Mutations in an antibody Fv modelled against a tetratricopeptide repeat protein

The target is a tetratricopeptide repeat protein from the spotted fever group.

Target sequence: MNDYKAHLNKGLTLEKLGKYDLSLESYNKALELEPNDFETQAQIQALDMQKAKIVIIYYDYYNVHINLVIIIIIYTL

Starting Fv, numbered sequentially along each chain: VH: EVQLVESGGGLVQPGGSLRLSCAASGFDIDDRSMHWVRQAPGKGLEWVAAINPYFGRIYYADSVKGRFTISADTSKNTAYLQMNSLRAEDTAVYYCSRPPGSSGSGVWGQGTLVTVSS VL: DIQMTQSPSSLSASVGDRVTITCRASQDINNFLAWYQQKPGKAPKLLIYSADSLESGVPSRFSGSRSGTDFTLTISSLQPEDFATYYCQQLDWYPLTFGQGTKVEIK

Co-folded model of the target and the binder:
């Protein structure tokens, strides 16, 4: 249980820092310890969708304006 | 003992507003998501909205988006459902619920009736 | 949205019968499924979580199983107090949809 919460807290901290791949790694470790935790599973899916949304924004802005995509990522979500 | 107690239901005219409350005891609502589920008279269960204060996530059923707002006050250990622009089809018993975790312990309140009628 | 197709919509059975109720998910939901019992005028009550795990205090005659996207609630020996409506709910992704329910009547 303590390892589970430690992984959750690490994941949340990394997410707030914008380190989404490392955040997902920590959340997945928490899910390995508690595989039936729908809350953590739902957060992983939400973060994966947020990553995919950021990639789409990057492709849109790359076609029009190079080098501004990162600002939008920081700005939104 | 874990308990959820709903309040704030009543009779309201179409286009009106109501605010439902769900007071939790025996656990902290900032640890788990809180959900609203409704049941129209003689009908099945319909999921309405959820809030997870820990991850900072909020979700709504399409039927209520833009009209209902879910919120939580962790200092009062209470979740809320603000219902605006109410319609006749919103008539239902509204339950608050904490879905089961990895070790179960799914909890429901007793429900509060909302009737939307002229 | 994930659709949950529950069957049958109602059934009648005698005390002691084995009863099965099924839910089919429209896509893979892993084991994120719960079964609930609701008696008239009462809130739903959790029976089974994570597809096959029995909630504390629920009689062992209730069991859940999963085969792919098909989920089954089984009552091994129906008792008079099992008269109720049963619902499945998927907990994989929002909106967290319910099956339409199965009303179980005791002969």
């Amino acid at each position: 249980m303590n390892d589970y919460k430690a992984h959750l807290n690490k994941g949340l901290t990394l997410e707030k820092l914008g380190k989404y791949d490392l955040s997902l790694e920590s959340y997945n470790k928490a899910l390995e310890l508690e595989p039936n935790d729908f809350e953590t599973q739902a957060q992983i899916q939400a973060l994966d969708m947020q990553k995919a949304k950021i990639v789409i924004i990057y492709y849109d802005y790359y076609n029009v304006h190079i080098n501004l995509v990162i600002i939008i990522i920081i700005y939104t979500l | 003992e874990v308990q959820l107690v709903e309040s704030g239901g009543g009779l309201v005219q179409p286009g009106g507003s109501l605010r439902l409350s769900c007071a939790a005891s025996g656990f902290d609502i900032d640890d788990r998501s809180m959900h609203w589920v409704r049941q129209a008279p003689g009908k099945g269960l319909e999921w309405v909205a959820a809030i997870n204060p820990y991850f900072g996530r909020i979700y709504y059923a399409d039927s209520v988006k833009g009209r209902f707002t879910i919120s939580a006050d962790t200092s009062k250990n209470t979740a809320y459902l603000q219902m605006n622009s109410l319609r006749a089809e919103d008539t239902a018993v509204y339950y608050c619920s904490r879905p089961p975790g990895s070790s179960g312990s799914g909890v429901w309140g007793q429900g509060t009736l909302v009737t939307v009628s002229s | 949205d994930i659709q949950m197709t529950q069957s049958p919509s109602s059934l009648s059975a005698s005390v002691g019968d084995r009863v099965t109720i099924t839910c089919r998910a429209s896509q893979d939901i892993n084991n994120f499924l719960a079964w609930y019992q609701q008696k008239p005028g009462k809130a739903p009550k959790l029976l089974i979580y994570s597809a096959d795990s029995l909630e504390s205090g629920v009689p062992s005659r209730f069991s859940g199983s999963r085969s792919g996207t098909d989920f089954t609630l089984t009552i091994s020996s129906l008792q008079p107090e099992d008269f109720a409506t049963y619902y499945c709910q998927q907990l994989d992704w929002y909106p967290l949809t319910f099956g339409q329910g199965t009303k179980v009547e005791i002969k």

All structures and binding effects are computed rather than measured, and may be mistaken.

The first candidate carries light-chain F32S in CDR-L1, where Phe32 packs against target Asn36, Phe38 and Gln41. The mutation is predicted to be deleterious. No reliable pose emerges, probably because serine is too small to cover the surface the ring occupied. The starting design remains the current lead.

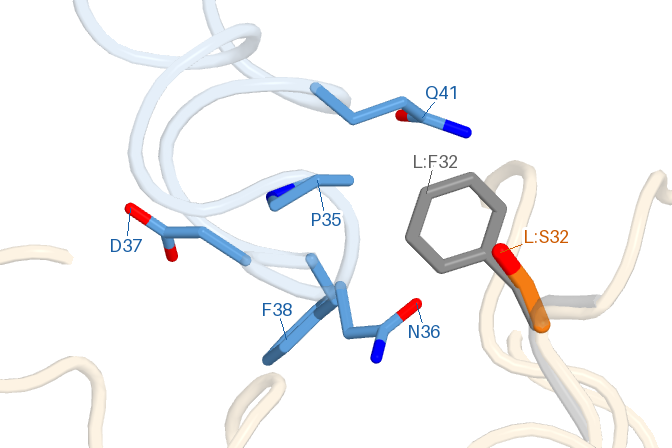
Light-chain F32S overlaid on the starting pose near target Asn36, Phe38 and Gln41, with the old side chain gray, the new one orange and target residues blue. These views use one predicted model apiece and draw its polar contacts as dashes; a bond that most other predictions lack is treated as absent in the text.

Light-chain F32Y alters the same ring, together with heavy-chain M34I at a CDR-H1 position that has no steady target contact. The pair is predicted to be beneficial and becomes the current lead. Tyr32 keeps the packing and adds a hydrogen bond to the backbone of target Pro35, while Ile34 stays out of the interface. The new hydroxyl is a plausible cause, but neither mutation is tested alone.

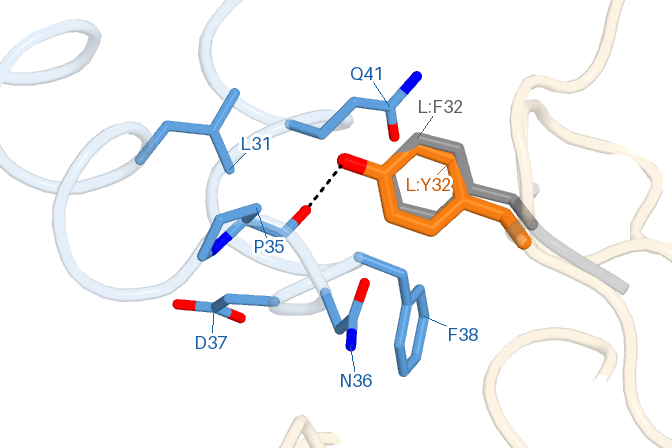
Light-chain F32Y with target Pro35, Asn36, Phe38 and Gln41.

Heavy-chain G101S adds a side chain to a CDR-H3 glycine that only grazes target Asn36. The predicted effect is deleterious. Ser101 finds no lasting contact, and light-chain Asp92 loses its backbone hydrogen bond to target Gln41. The loop may depend on glycine's conformational freedom.

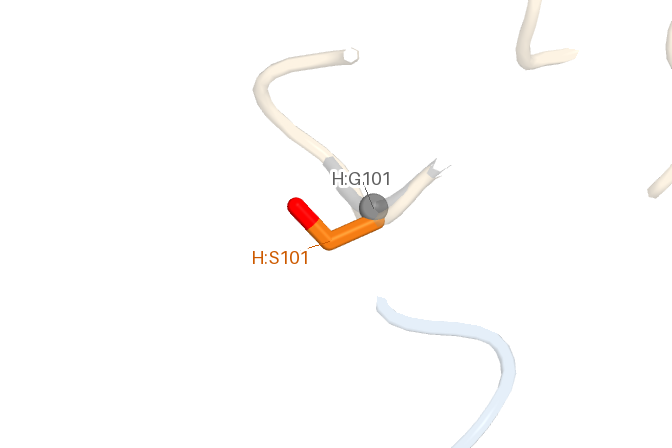
Heavy-chain G101S, with no target residue close enough to show.

In CDR-L3, light-chain W93F replaces a tryptophan lying across target Ala42, Gln45, Ala46 and Met49. This candidate is predicted to be deleterious. Phe93 reaches only Gln45, and although light-chain Tyr94 picks up target Ala42, the backbone bond from light-chain Asp92 to target Gln41 disappears. A single ring seems too small to span this largely nonpolar helical face.

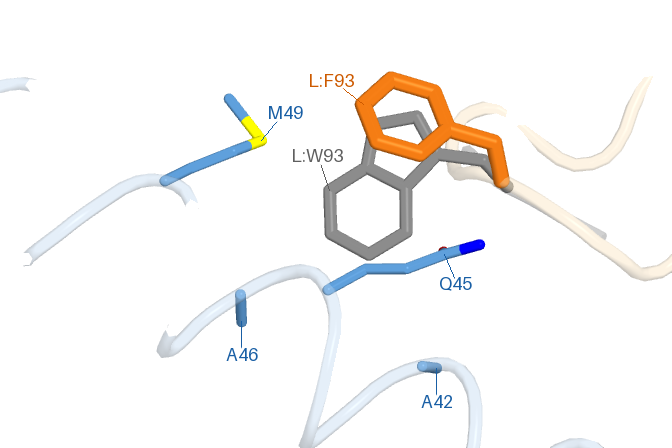
Light-chain W93F with target Ala42, Gln45, Ala46 and Met49.

Heavy-chain F55P removes the CDR-H2 ring that rests on target Tyr27, Glu39, Thr40 and Gln43. A strongly deleterious effect is predicted. The complex cannot be modelled with confidence; proline likely gives up most of that packing and may also distort the loop.

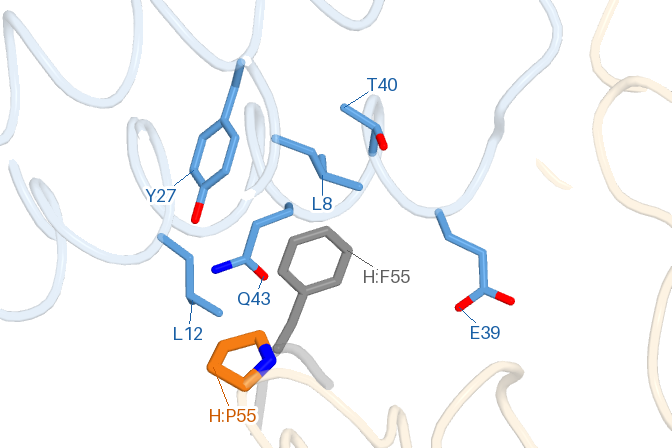
Heavy-chain F55P overlaid on the lead's pose near target Tyr27, Glu39, Thr40 and Gln43.

The next candidate combines heavy-chain R57N and S102L. Arg57, in CDR-H2, forms a salt bridge with target Glu15, hydrogen-bonds to Gln43 and Gln50, and packs against Gln43 and Ala46. Ser102, in CDR-H3, hydrogen-bonds to target Glu34 and touches Asn36 and Asp37. Together the mutations are predicted to be strongly deleterious, and the pose is uncertain. Asparagine lacks arginine's charge and reach, and leucine puts hydrocarbon beside an acidic loop, so either could be responsible.

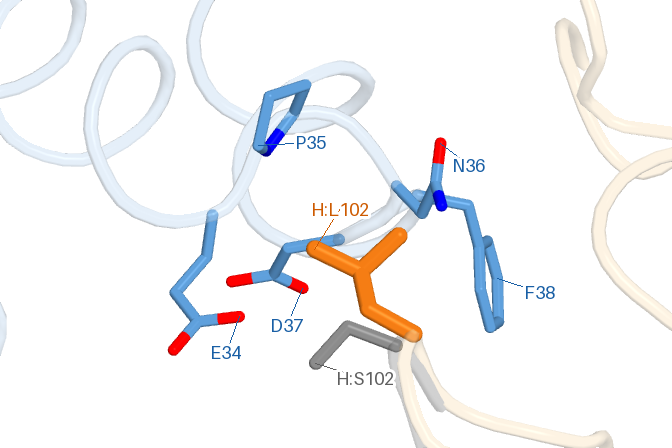
Heavy-chain S102L overlaid on the lead's pose near target Glu34, Asn36 and Asp37.

Heavy-chain S102H changes that serine again, alongside light-chain Y32W, which replaces the tyrosine bonded to target Pro35 and packed against Asn36, Phe38 and Gln41. The combination is predicted to be neutral, and the current lead stands. Both residues lose their hydrogen bonds: His102 simply packs on target Glu34, while Trp32 extends its packing to target Asp37. Elsewhere, heavy-chain His35 meets target Phe38, and light-chain Ser50 and the Leu91 backbone bond to target Asn36 and Gln41, respectively. Heavy-chain Phe55 and Arg57 lose packing on target Thr40 and Gln43, so gains and losses may cancel.

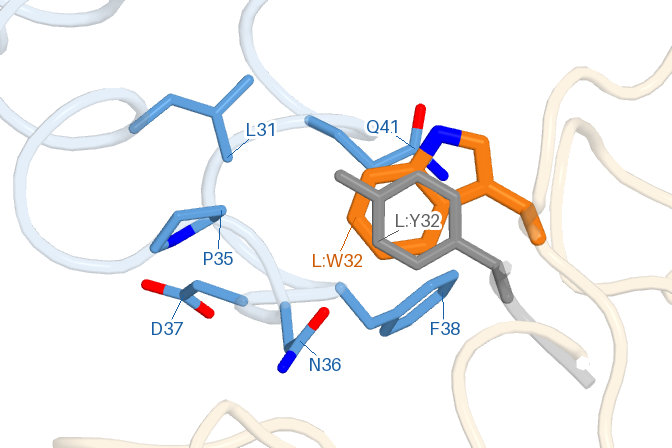
Light-chain Y32W with target Pro35, Asn36, Asp37, Phe38 and Gln41.

Heavy-chain R57K keeps a positive charge at the position linking target Glu15, Gln43 and Gln50. It is predicted to be deleterious and yields no dependable pose. Charge alone appears insufficient, perhaps because arginine's longer, forked side chain can serve several partners at once.

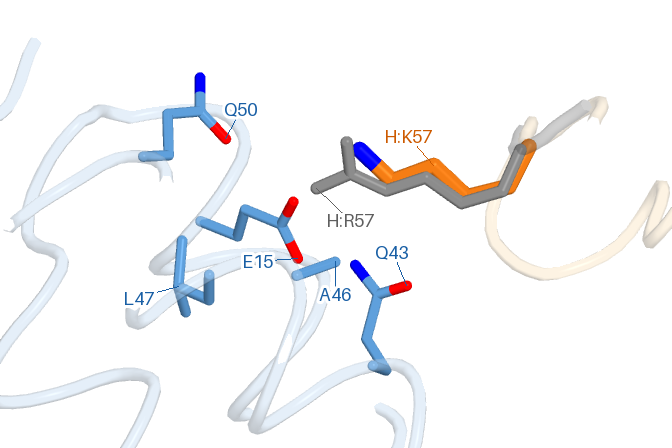
Heavy-chain R57K with target Glu15, Gln43, Ala46 and Gln50.

Heavy-chain Y54W and light-chain L91Y enlarge two contact residues. Tyr54, in CDR-H2, packs against target Leu8 and Leu12 and hydrogen-bonds to Asn9, while Leu91, in CDR-L3, touches target Phe38. The prediction for this pair is strongly deleterious. No trustworthy arrangement is found; crowding at either site or loss of the Tyr54 hydroxyl could explain it.

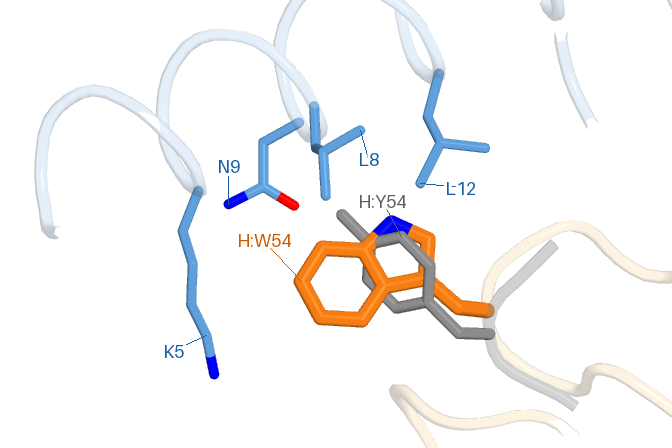
Heavy-chain Y54W with target Leu8, Asn9 and Leu12.

Heavy-chain N52Y replaces the CDR-H2 asparagine that hydrogen-bonds to target Glu39. It is predicted to be strongly deleterious, with the binding mode left unresolved. Heavy-chain Ser33 and Phe55 also contact this glutamate in the lead, which may leave little room for another ring.

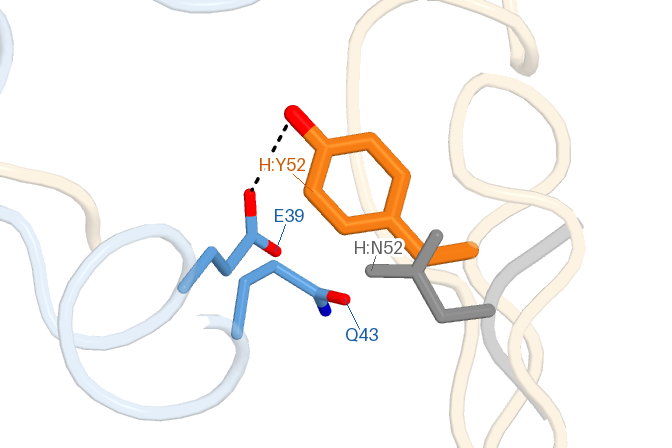
Heavy-chain N52Y with target Glu39 and Gln43.

Light-chain Y32R substitutes a flexible, charged side chain for the ring beside target Pro35, Asn36, Phe38 and Gln41. The predicted result is strongly deleterious. The pose is again unreliable despite the nearby negative charge of target Asp37, which suggests that this site needs aromatic packing more than an opposing charge.

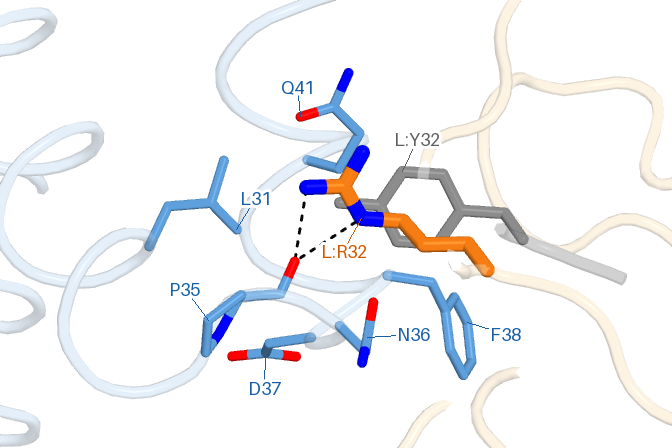
Light-chain Y32R with target Pro35, Asn36, Asp37, Phe38 and Gln41.

With heavy-chain N52H, a smaller, polar ring replaces the asparagine bonded to target Glu39. This mutation is predicted to be strongly deleterious and gives no credible complex. Histidine can donate a hydrogen bond, so the site probably requires asparagine's particular size and geometry.

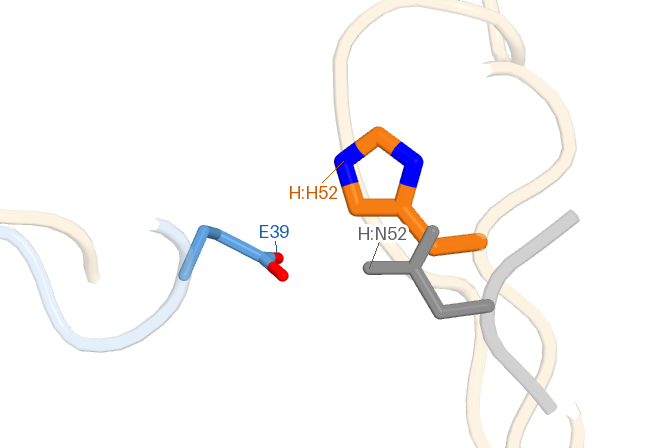
Heavy-chain N52H with target Glu39.

Heavy-chain P100R alters a CDR-H3 proline in marginal contact with target Phe38. The model predicts a strongly deleterious effect and cannot place the Fv with confidence. So slight a contact does not explain the result; the proline may instead hold the loop in shape.

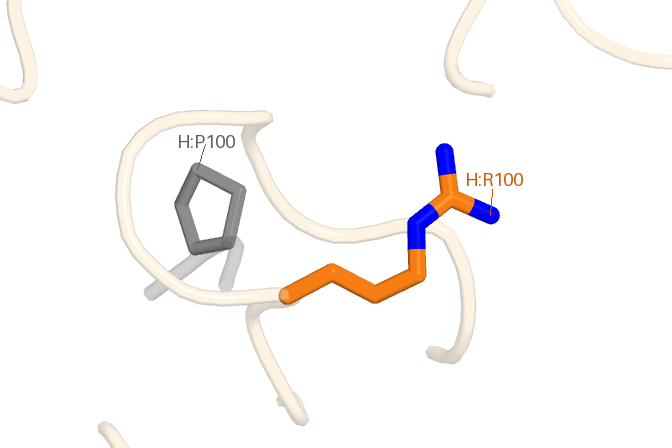
Heavy-chain P100R, with no target residue close enough to show.

Heavy-chain S33P and N52T change two partners of target Glu39. Ser33, in CDR-H1, bonds to it through both backbone and side chain, and Asn52 through its side chain. The double mutation is predicted to be strongly deleterious, and no firm pose results. Proline has neither a backbone NH nor a hydroxyl, and threonine is shorter than asparagine, so the network likely fails, though their separate effects are unknown.

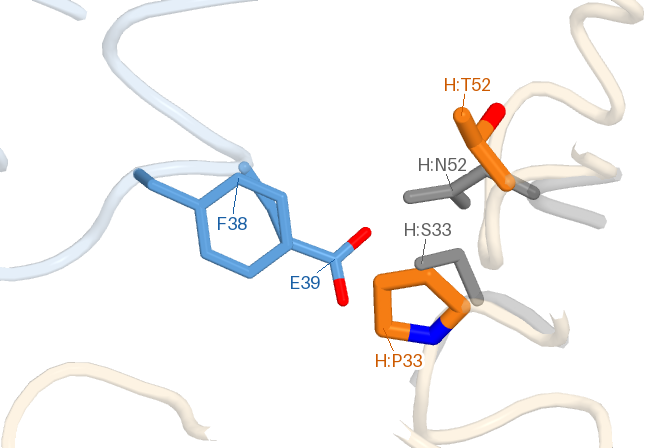
Heavy-chain S33P and N52T overlaid on the lead's pose near target Phe38 and Glu39.

Light-chain D92Y replaces a CDR-L3 aspartate whose backbone hydrogen-bonds to target Gln41 and Gln45 and whose side chain also bonds to Gln41. The mutation is predicted to be beneficial and joins M34I and F32Y in the current lead. Tyr92 keeps the backbone bonds and packs against both glutamines, while light-chain Leu91 gains a backbone bond to target Gln41. The added packing apparently outweighs the lost side-chain bond, and removing a negative charge near an acidic target loop may help.

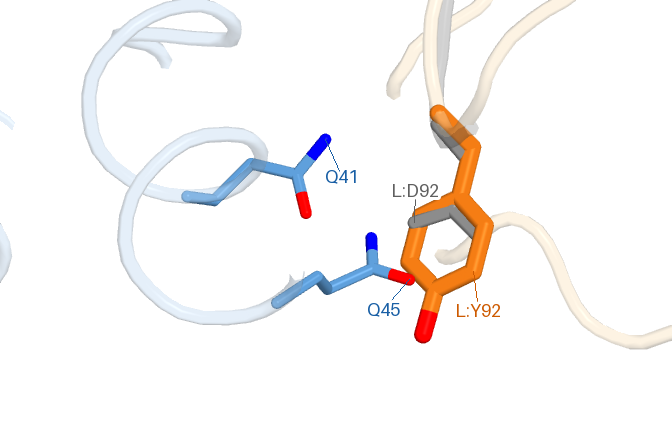
Light-chain D92Y with target Gln41 and Gln45.

Light-chain Y32S and Y92R remove two rings, the first contacting target Pro35, Asn36, Phe38 and Gln41, the second Gln41 and Gln45. This candidate is predicted to be strongly deleterious and lacks a well-supported pose. Lost aromatic packing is the likely reason. Serine at light-chain position 32 is already unfavorable in the starting design, so the share of Arg92 is unclear.

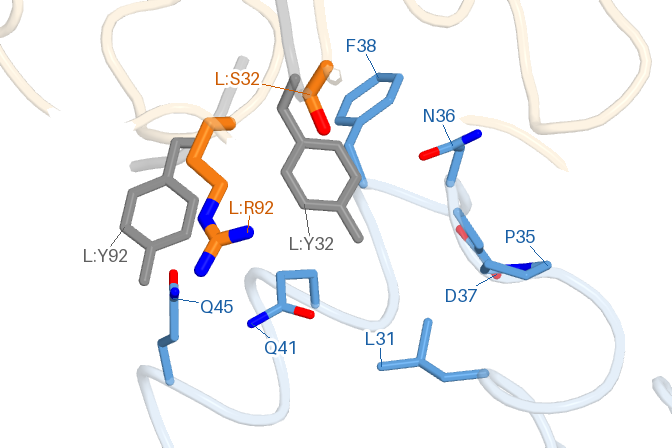
Light-chain Y32S and Y92R with target Pro35, Asn36, Phe38, Gln41 and Gln45.

Heavy-chain P53L changes a CDR-H2 proline that makes no sustained contact with the target. A beneficial effect is predicted, and the candidate becomes the current lead. Leu53 makes no steady contact either, so the gain has no direct explanation. It may let neighboring heavy-chain Asn52, Tyr54 and Phe55 settle more favorably.

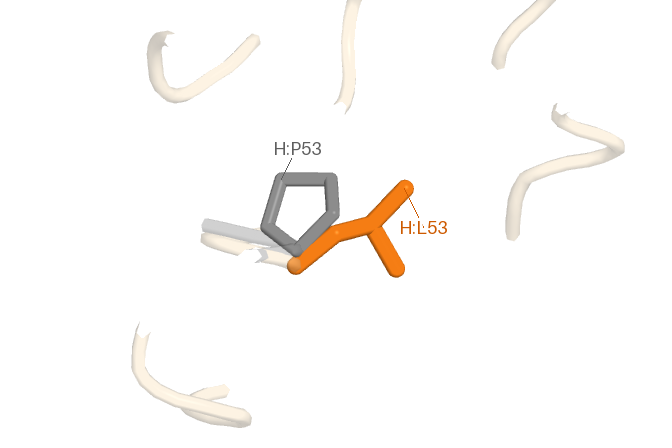
Heavy-chain P53L, with no target residue close enough to show.

The best design overall carries heavy-chain M34I and P53L and light-chain F32Y and D92Y. It is predicted to be a large improvement on the start, with a confidently modelled interface.

Final Fv: VH: EVQLVESGGGLVQPGGSLRLSCAASGFDIDDRSIHWVRQAPGKGLEWVAAINLYFGRIYYADSVKGRFTISADTSKNTAYLQMNSLRAEDTAVYYCSRPPGSSGSGVWGQGTLVTVSS VL: DIQMTQSPSSLSASVGDRVTITCRASQDINNYLAWYQQKPGKAPKLLIYSADSLESGVPSRFSGSRSGTDFTLTISSLQPEDFATYYCQQLYWYPLTFGQGTKVEIK

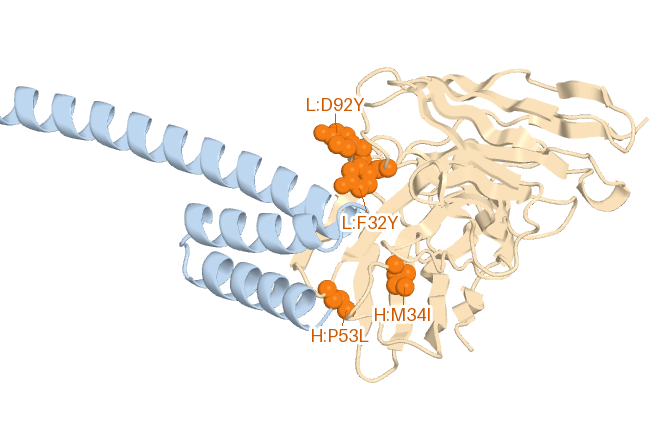
The final complex, with the target pale blue, the Fv pale orange and side chains that differ from the start as orange spheres.

Against this target, the predictions favor precise polar contacts surrounded by aromatic packing. In the heavy chain, they favor small hydrogen-bond donors, Ser33 and Asn52, at target Glu39, and Arg57 bridging target Glu15, Gln43 and Gln50. Heavy-chain Phe55 supplies a ring against target Tyr27 and Thr40, and Tyr54 packs on target Leu8 and Leu12 while bonding to Asn9. In the light chain, they favor an aromatic residue at position 32 beside target Asn36 and Phe38, tyrosine at 92 against target Gln41 and Gln45, and tryptophan at 93 across the helix from target Ala42 to Met49. Heavy-chain Pro99 and light-chain Leu91 complete the nonpolar packing around target Phe38.

The predictions disfavor rings at heavy-chain position 52, lysine at 57 and proline at 55, as well as serine or arginine at light-chain position 32 and a smaller ring at 93. Residues with little target contact also matter: the models favor leucine at heavy-chain position 53 and keeping heavy-chain Pro100 and Gly101, possibly for the shape they give their loops.